# Nanobody substitutions against a Microbacterium album toxin

The target was a toxin from Microbacterium album, possibly a single domain of it.

Target sequence: MMAIEWRSSAFKHYPQEDAEHAIRHRKFVLEHFDIDIEDGKPFDLFIGPARDGRMLEVFINRSAPPVAKVFHVLHLKDKTKRRAREIIEQRKGQTP

Starting nanobody, numbered sequentially along the chain: EVQLVESGGGLVQAGGSLRLSCVASGILVSKQIMAWYRQPPGNERDWVATIRGDKTFYADSVKGRFTVSRDNAKNTLYLQMNSLEPEDTATYYCWDLRYSIWGQGTLVTVSS

Predicted starting complex, target first:
């Protein structure tokens, strides 16, 4: 069972309820999307809808189970979509 | 093809030291963001340390005891583990961010 911690700065733009909705109804997850520049921990990208249907990008650190820390919630940016696509393409050349 | 091969694990008494190695092929260790993870028996894989360029980052549980480094000439990432404790018992994995590739792991057992 994964416990969720919320960094207070994550809600600068969207309330916790929208972030929870986006995680629960996520359309896409990319594990190990990048590292957090503050602590060096890898984090995952979740893409899913807010309660009004607007697509959000959510950054979740799952590096220390059973705790997941959400530290970024924002509307889905084009550059995030492009970066995710690039990572997927890079990783297709490597068989799991 | 990218491969990571960990080695250096073994059985050690509490308070002892081990150095783990991760030999890379298909990537240059000097150009990657890389990390060490560990999986204690019966648990999920936990982040241990990250190296990005000249910067290093550590989980709170290992700070001051573990040091990540690399030897670019040997294309190898290291984890120096000192003052080992029984809770450090785990399979240790090398990982790279770019391809999200894992090595096979190397088992470290710390007896009390």
């Amino acid at each position: 069972m994964m416990a969720i911690e919320w960094r207070s700065s994550a809600f600068k733009h969207y309330p916790q309820e929208d972030a929870e909705h986006a995680i629960r109804h996520r359309k896409f997850v990319l594990e190990h999307f990048d590292i957090d520049i503050e602590d060096g921990k890898p984090f995952d990208l979740f893409i899913g809808p807010a309660r009004d249907g607007r697509m959000l990008e959510v950054f979740i650190n799952r590096s220390a189970p059973p705790v997941a820390k959400v530290f970024h919630v924002l509307h889905l940016k084009d550059k995030t979509k492009r970066r995710a696509r690039e990572i997927i393409e890079q990783r297709k050349g490597q068989t799991p | 093809e990218v491969q990571l091969v960990e080695s250096g694990g073994g059985l050690v008494q509490a308070g002892g030291s081990l150095r783990l190695s991760c030999v890379a092929s298909g990537i240059l260790v000097s150009k990657q963001i890389m990390a060490w993870y560990r999986q204690p028996p019966g648990n999920e894989r936990d982040w241990v340390a990250t190296i990005r360029g000249d910067k290093t980052f550590y989980a709170d549980s290992v700070k001051g005891r573990f040091t990540v480094s690399r030897d670019n000439a040997k294309n190898t990432l290291y984890l120096q583990m000192n003052s080992l404790e029984p809770e450090d018992t785990a399979t240790y994995y090398c990982w790279d961010l770019r391809y999200s590739i894992w090595g096979q792991g190397t088992l470290v057992t710390v007896s009390s």

All structures and binding outcomes here were predicted by computation, and none was measured in an assay.

## The CDRs and the toxin's strands

The first design combined Thr50Ile/Arg52Leu in CDR2. Both original residues lay against toxin Ile35, and Thr50 also touched toxin Gly40 and hydrogen-bonded to its backbone. Predicted affinity was far lower than for the starting nanobody, which remained the template for further substitutions. No reliable binding pose emerged. Isoleucine lacks the hydroxyl needed for that hydrogen bond, a plausible cost, although Arg52Leu may also have contributed.

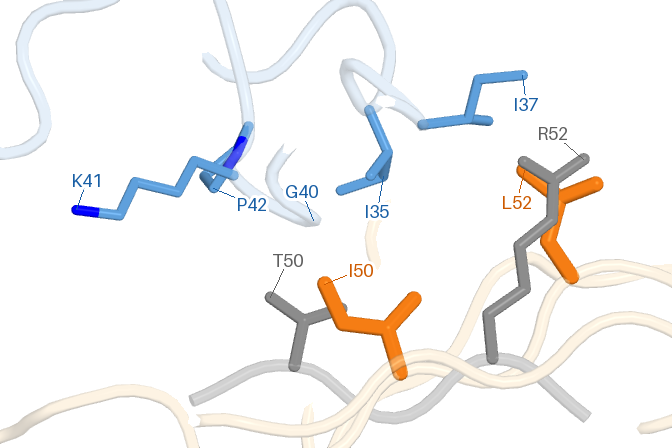
Thr50Ile/Arg52Leu near toxin Ile35 and Gly40, with old side chains in gray, new ones in orange and toxin residues in blue. Only one of the repeated predictions is pictured each time, with dashes for its possible hydrogen bonds; the text counts only contacts that most of the models share.

Trp95Ser replaced a CDR3 ring that rested on toxin His32 and Pro42. This design was predicted to bind far worse and could not be placed confidently on the toxin. Serine probably left empty much of the space that the indole had filled.

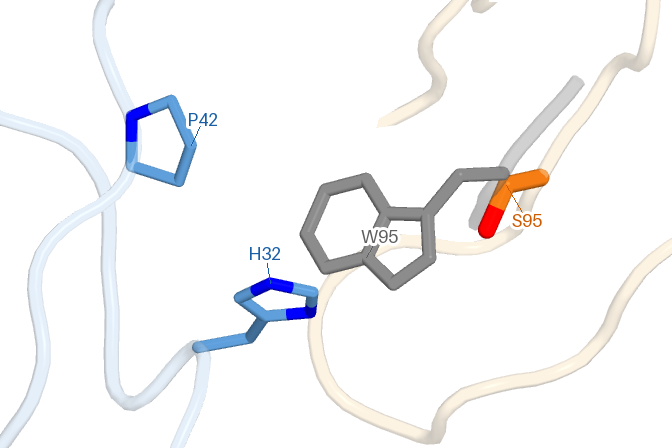
Trp95Ser beside toxin His32 and Pro42.

Further along CDR3 came Arg98Lys/Tyr99Asp. Arg98 touched toxin Gln90 and made a backbone hydrogen bond to toxin Arg91, while Tyr99 lay against toxin Gln90 and Gln94. The pair was predicted to weaken binding greatly, and the pose became uncertain. Lysine preserved the positive charge, so aspartate was the more drastic chemical change, but their effects could not be separated.

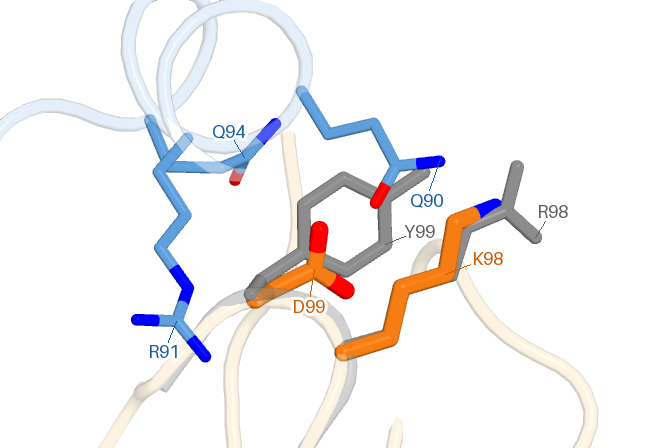
Arg98Lys/Tyr99Asp laid onto the template's pose, with toxin Gln90, Arg91 and Gln94.

Phe57Leu/Leu97Asp altered CDR2 and CDR3 together. Phe57 covered toxin Asp39 and Gly40; Leu97 touched toxin His32 and Asp34, with a backbone hydrogen bond to toxin Arg91. Predicted affinity fell steeply, and no dependable pose was found. A carboxylate near toxin Asp34 could have been repelled, and losing the flat ring at position 57 may have added to the cost.

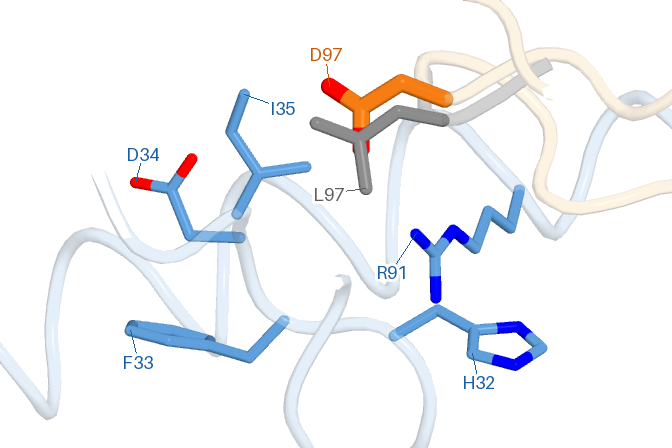
Leu97Asp laid onto the template's pose, near toxin His32, Asp34 and Arg91.

In CDR1, Ile33Leu changed a side chain that contacted toxin Ile35. The design was predicted to bind worse, again without a trustworthy pose. These isomers differ in where they branch, so shape may have mattered more than hydrophobicity.

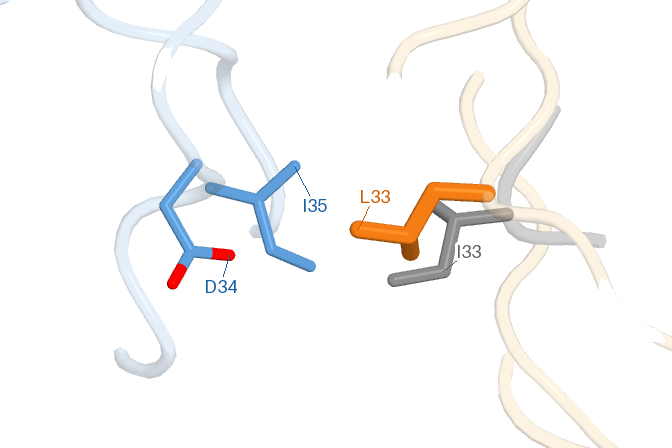
Ile33Leu next to toxin Asp34 and Ile35.

Ser100Gly removed the side chain of a CDR3 residue that hydrogen-bonded to toxin His32 and leaned on toxin Arg91. Predicted affinity was lower. Glycine only grazed that arginine, and the backbone hydrogen bond to it from nanobody Arg98 also disappeared. The serine probably helped hold this stretch of the loop in place.

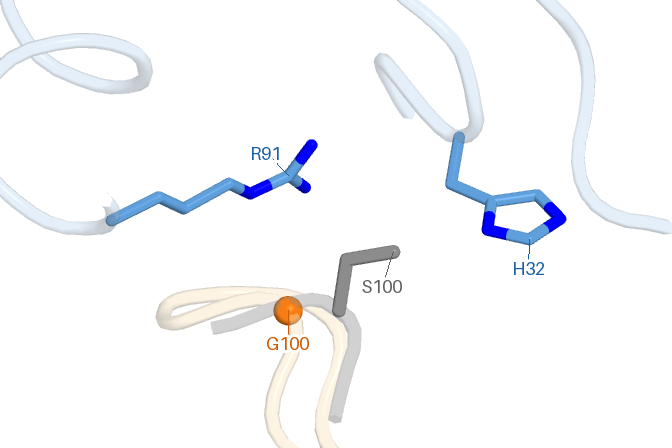
Ser100Gly with toxin His32 and Arg91.

Phe57Leu/Leu97Phe again replaced the ring over toxin Asp39 and Gly40 and the leucine beside toxin His32 and Asp34. Binding was predicted to be much weaker, with no convincing pose. Phenylalanine may have been too bulky at position 97, but Phe57Leu, shared with the earlier pair, could have accounted for both losses.

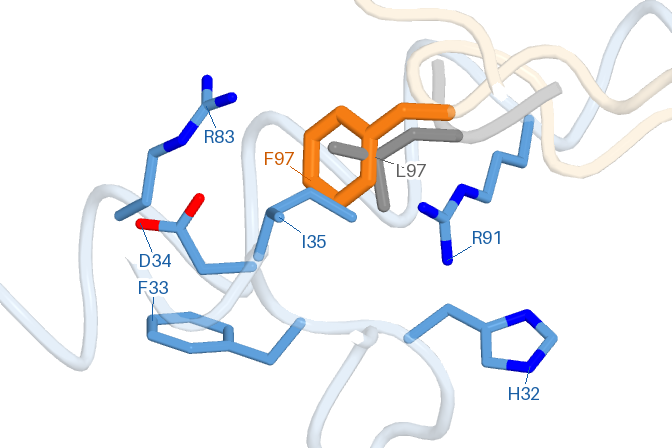
Leu97Phe among toxin His32, Asp34, Arg83 and Arg91.

## CDR3 at the helical surface and CDR2 at the Asp39 loop

Tyr99Val exchanged the ring lying on toxin Gln90 and Gln94 for a small, branched side chain. It was predicted to strengthen binding, and this design became the template. Valine only brushed toxin Gln90, Arg91 and Gln94, but contacts appeared elsewhere: nanobody Phe57 reached toxin Ile35, nanobody Leu97 reached toxin Pro42, and nanobody Arg98 reached toxin Ile87. A compact, nonpolar residue may have let its neighbors settle closer, showing how a substitution can help without making close contacts itself.

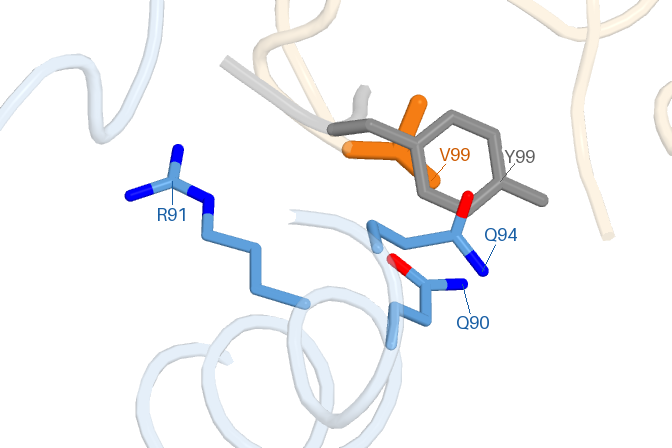
Tyr99Val facing toxin Gln90, Arg91 and Gln94.

Phe57Tyr added a hydroxyl to the CDR2 ring, which now touched toxin Ile35, Ile37, Asp39 and Gly40. This design was predicted to bind worse than the template and was set aside. Tyrosine hydrogen-bonded to the backbone of toxin Ile37 but no longer touched toxin Ile35. The new bond may not have repaid the lost packing and the cost of stripping water from the hydroxyl.

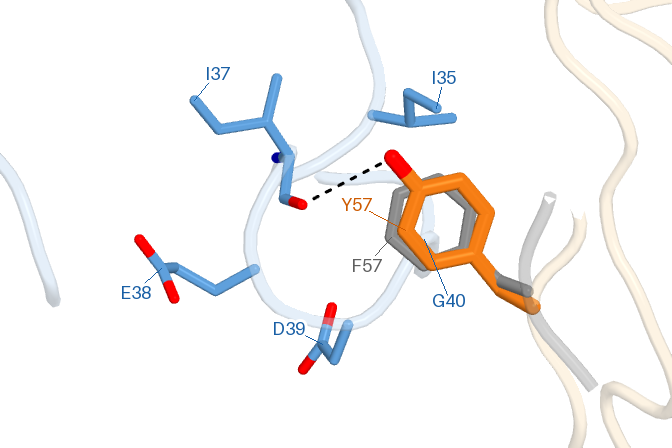
Phe57Tyr with toxin Ile35, Ile37, Asp39 and Gly40.

Arg98Gln neutralized a residue that lay on toxin Ile87, made a backbone hydrogen bond to toxin Arg91 and sat close to the like charge of toxin Arg83. Predicted affinity was essentially unchanged, so the template stayed. Glutamine kept the backbone bond but left toxin Ile87, while nanobody Ile101 gained contact with toxin Gln94. Relief from repulsion may have roughly offset the lost packing.

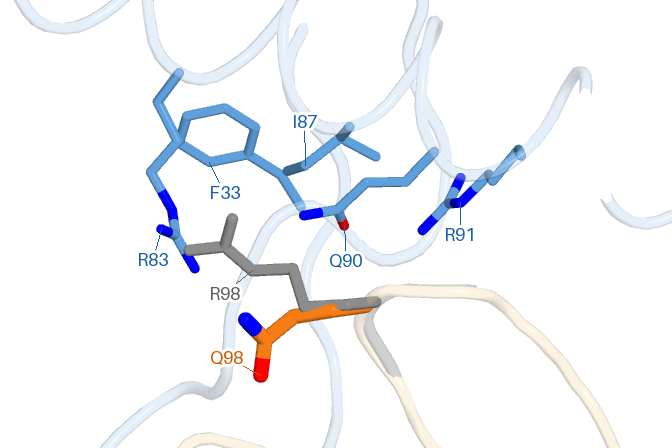
Arg98Gln near toxin Arg83, Ile87 and Arg91.

The next design carried Thr56Ala/Leu97Lys. Thr56, in CDR2, had no persistent contact with the toxin; Leu97 touched toxin His32, Asp34 and Pro42 and made a backbone hydrogen bond to toxin Arg91. Predicted affinity was higher, and both substitutions entered the template. Lys97 formed a salt bridge with toxin Asp34 and a backbone hydrogen bond to toxin Arg83, while Ala56 made no lasting contact.

The pose also shifted. Nanobody Tyr37, Trp47 and Arg52 gained contacts with toxin His32, Pro42 and Ile37, respectively, while nanobody Val2 left toxin Gln94 and nanobody Trp47 left toxin Gly40. Charge pairing was a plausible source of the gain, though neither substitution was tested alone.

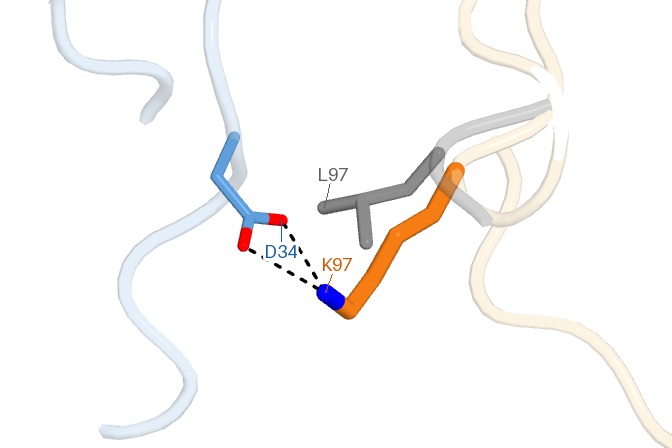
Leu97Lys beside toxin Asp34, with the old nanobody laid onto the new pose.

## Contacts around toxin Arg91, Asp34 and Gly40

In the shifted pose, nanobody Ser100 rested on toxin Ile87 and hydrogen-bonded to toxin Arg91 through both backbone and side chain. Ser100Asp was predicted to weaken binding greatly. Aspartate did form a salt bridge with that arginine, along with a backbone hydrogen bond to toxin Gln94. However, nanobody Val99 and Ile101 came away from toxin Gln90, and nanobody Trp102 from toxin Arg91. Accommodating the carboxylate apparently disturbed more than the charge pair and a few new contacts elsewhere could repay.

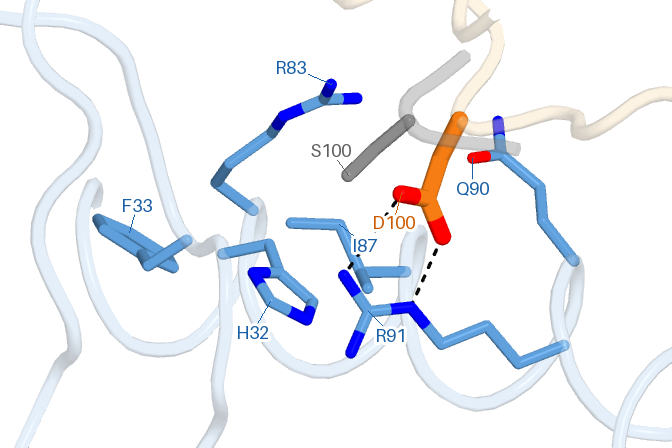
Ser100Asp among toxin Ile87, Gln90 and Arg91.

Phe57Trp/Ser100Asp enlarged the ring over toxin Asp39 and Gly40 while replacing the same serine beside toxin Ile87 and Arg91. The design was predicted to bind far worse. Tryptophan kept the ring's contacts and aspartate again paired with toxin Arg91, but nanobody Arg52, Val99 and Trp102 lost their packing on toxin Ile37, Gln90 and Arg91, respectively. Since Ser100Asp alone had caused a large predicted loss, it was probably sufficient here too.

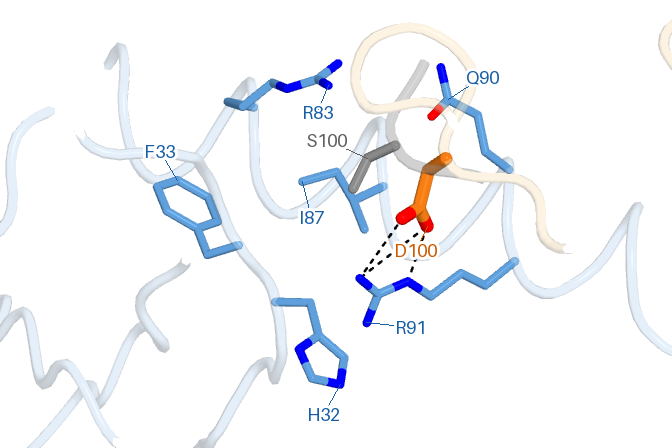
Ser100Asp, from the design with Phe57Trp, near toxin Ile87, Gln90 and Arg91.

With Phe57Asn/Ser100Phe, the ring on toxin Asp39 and Gly40 became a small amide, and the serine bonded to toxin Arg91 became a ring. Predicted affinity was far lower, and the pose was unreliable. Lost packing at position 57, crowding at position 100, or both could have been responsible.

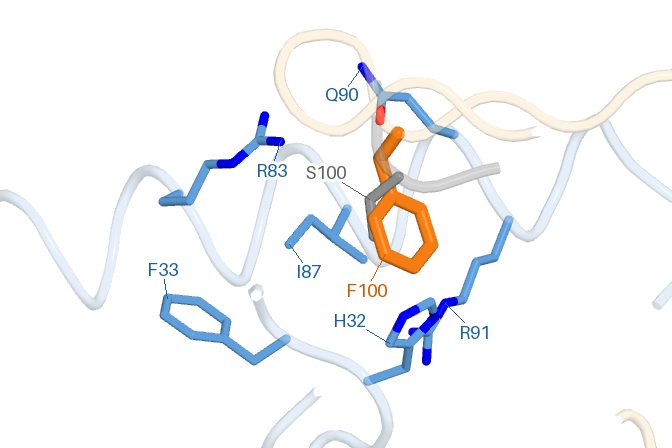
Ser100Phe with toxin His32, Ile87 and Arg91.

Lys97Arg/Arg98Ser changed adjacent CDR3 residues that each made a backbone hydrogen bond to toxin Arg83, with Lys97 also paired to toxin Asp34. The result was predicted to bind better and took over as the template. The salt bridge and both backbone bonds persisted, so the contacts alone did not explain the gain. Arginine's guanidinium may have engaged the carboxylate better, or serine may have eased repulsion from toxin Arg83, although removing that charge had made little difference in the earlier pose.

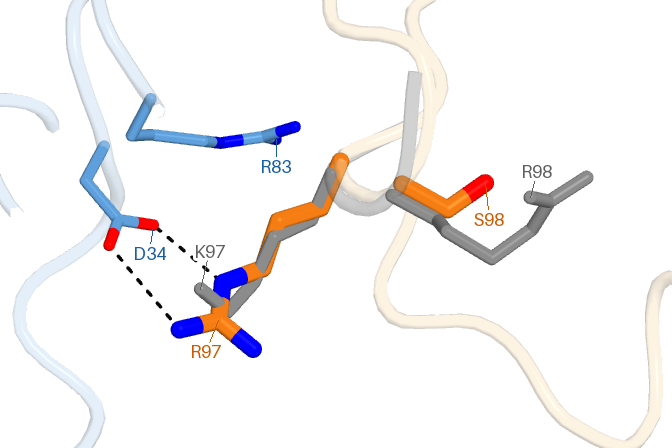
Lys97Arg/Arg98Ser with toxin Asp34 and Arg83.

Ser100Asp was then made on this template, where the serine still touched toxin Ile87 and hydrogen-bonded to toxin Arg91. Once more, predicted affinity dropped sharply. The salt bridge to toxin Arg91 formed, but nanobody Ser98 lost its backbone bond to toxin Arg83. Nanobody Trp102 came off toxin Arg91, as in both earlier Asp100 designs, suggesting that the salt bridge competed with this packing.

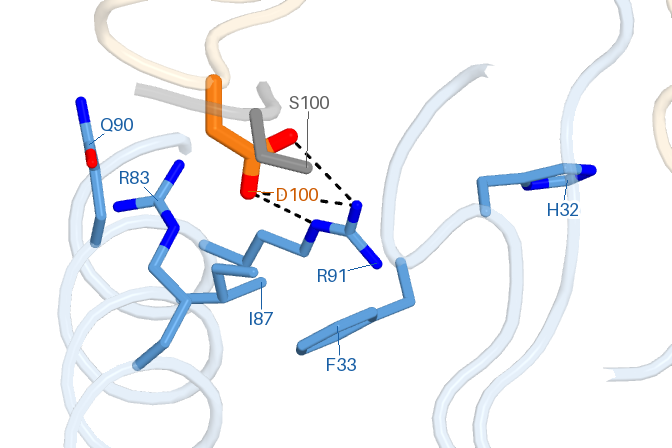
Ser100Asp on the Arg97/Ser98 template, near toxin Arg83, Ile87 and Arg91.

Phe57Leu/Ile101Val trimmed the ring on toxin Asp39 and Gly40 and the CDR3 isoleucine on toxin Gln90, Arg91 and Gln94. Together they were predicted to weaken binding severely. Leu57 no longer reached toxin Gly40, Val101 no longer reached toxin Arg91, and nanobody Trp102 lost both its packing on that arginine and its backbone bond to toxin Gln94. Nanobody Trp47 and Arg97 gained contacts, but the smaller side chains probably loosened the fit overall. Neither could be singled out.

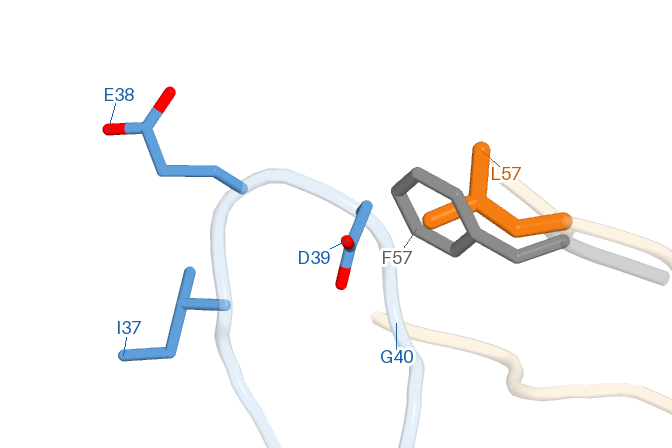
Phe57Leu beside toxin Asp39 and Gly40.

Ile33Thr/Phe57Trp changed a CDR1 residue that now only skimmed toxin Ile37, along with the ring on toxin Asp39 and Gly40. The design was predicted to bind about as well as the template and was not carried forward. Thr33 touched toxin Ile35, and Trp57 preserved the ring's contacts. Threonine retains isoleucine's branching and tryptophan retains an aromatic face, which may explain the tolerance, though opposing effects could have cancelled.

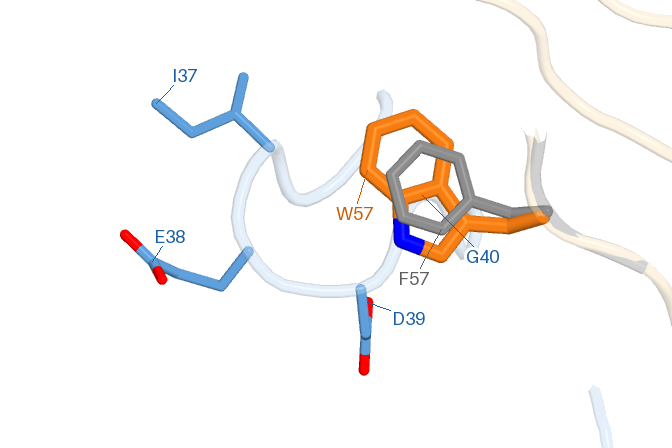
Phe57Trp with toxin Ile37, Asp39 and Gly40.

Ser100His put an imidazole in place of the serine that touched toxin Ile87 and bonded to toxin Arg91. Predicted affinity was much lower. Histidine stayed on toxin Ile87 and hydrogen-bonded to the backbone of toxin His32 and Phe33, but gave up the bonds to toxin Arg91. The site seemed to suit a small hydroxyl better than a larger polar group.

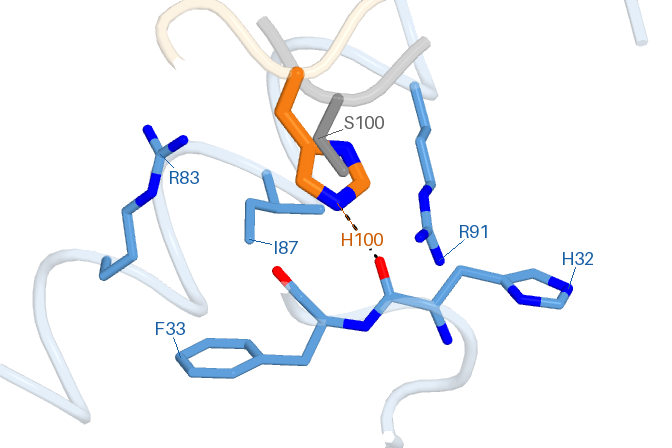
Ser100His among toxin His32, Phe33, Ile87 and Arg91.

## The whole interface

The best design overall was the template produced by Lys97Arg/Arg98Ser. It differed from the starting nanobody by Thr56Ala/Leu97Arg/Arg98Ser/Tyr99Val and was predicted to bind far better, with a confidently modelled interface.

Final nanobody: EVQLVESGGGLVQAGGSLRLSCVASGILVSKQIMAWYRQPPGNERDWVATIRGDKAFYADSVKGRFTVSRDNAKNTLYLQMNSLEPEDTATYYCWDRSVSIWGQGTLVTVSS

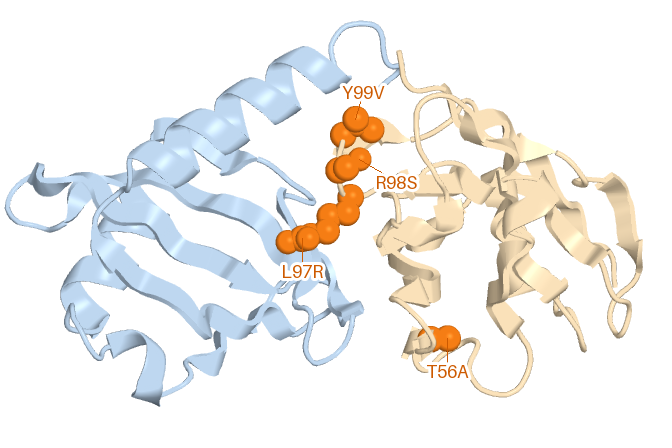
The final complex, with the toxin in pale blue, the nanobody in pale orange and the side chains that differ from the start as orange spheres.

In CDR3, the predictions favored a positive side chain at position 97 to pair with toxin Asp34, a compact nonpolar residue at 99 beside toxin Gln90, and serine at 100 against toxin Ile87 and Arg91. Position 98 bonded through its backbone and did not need a charge. The best design also kept nanobody Trp95 on toxin Ile35, and nanobody Ile101 and Trp102 around toxin Arg91 and Gln94.

In CDR2, they favored an aromatic face at position 57 over toxin Asp39 and Gly40, with phenylalanine preferred to tyrosine and tryptophan tolerated alongside Ile33Thr. They also favored keeping nanobody Thr50 and Arg52, which hydrogen-bonded to the toxin's backbone at Gly40 and Ile37, although these two were only changed together. Framework Tyr37 and Trp47 added aromatic packing on toxin Pro42.

The predictions argued against serine at nanobody position 95, leucine at 33 and every replacement tried for Ser100. All designs with a nonaromatic residue at 57 were also predicted to bind far worse, though each carried a second substitution. New salt bridges and hydrogen bonds were not enough in themselves, and were disfavored when they came at the expense of the surrounding fit.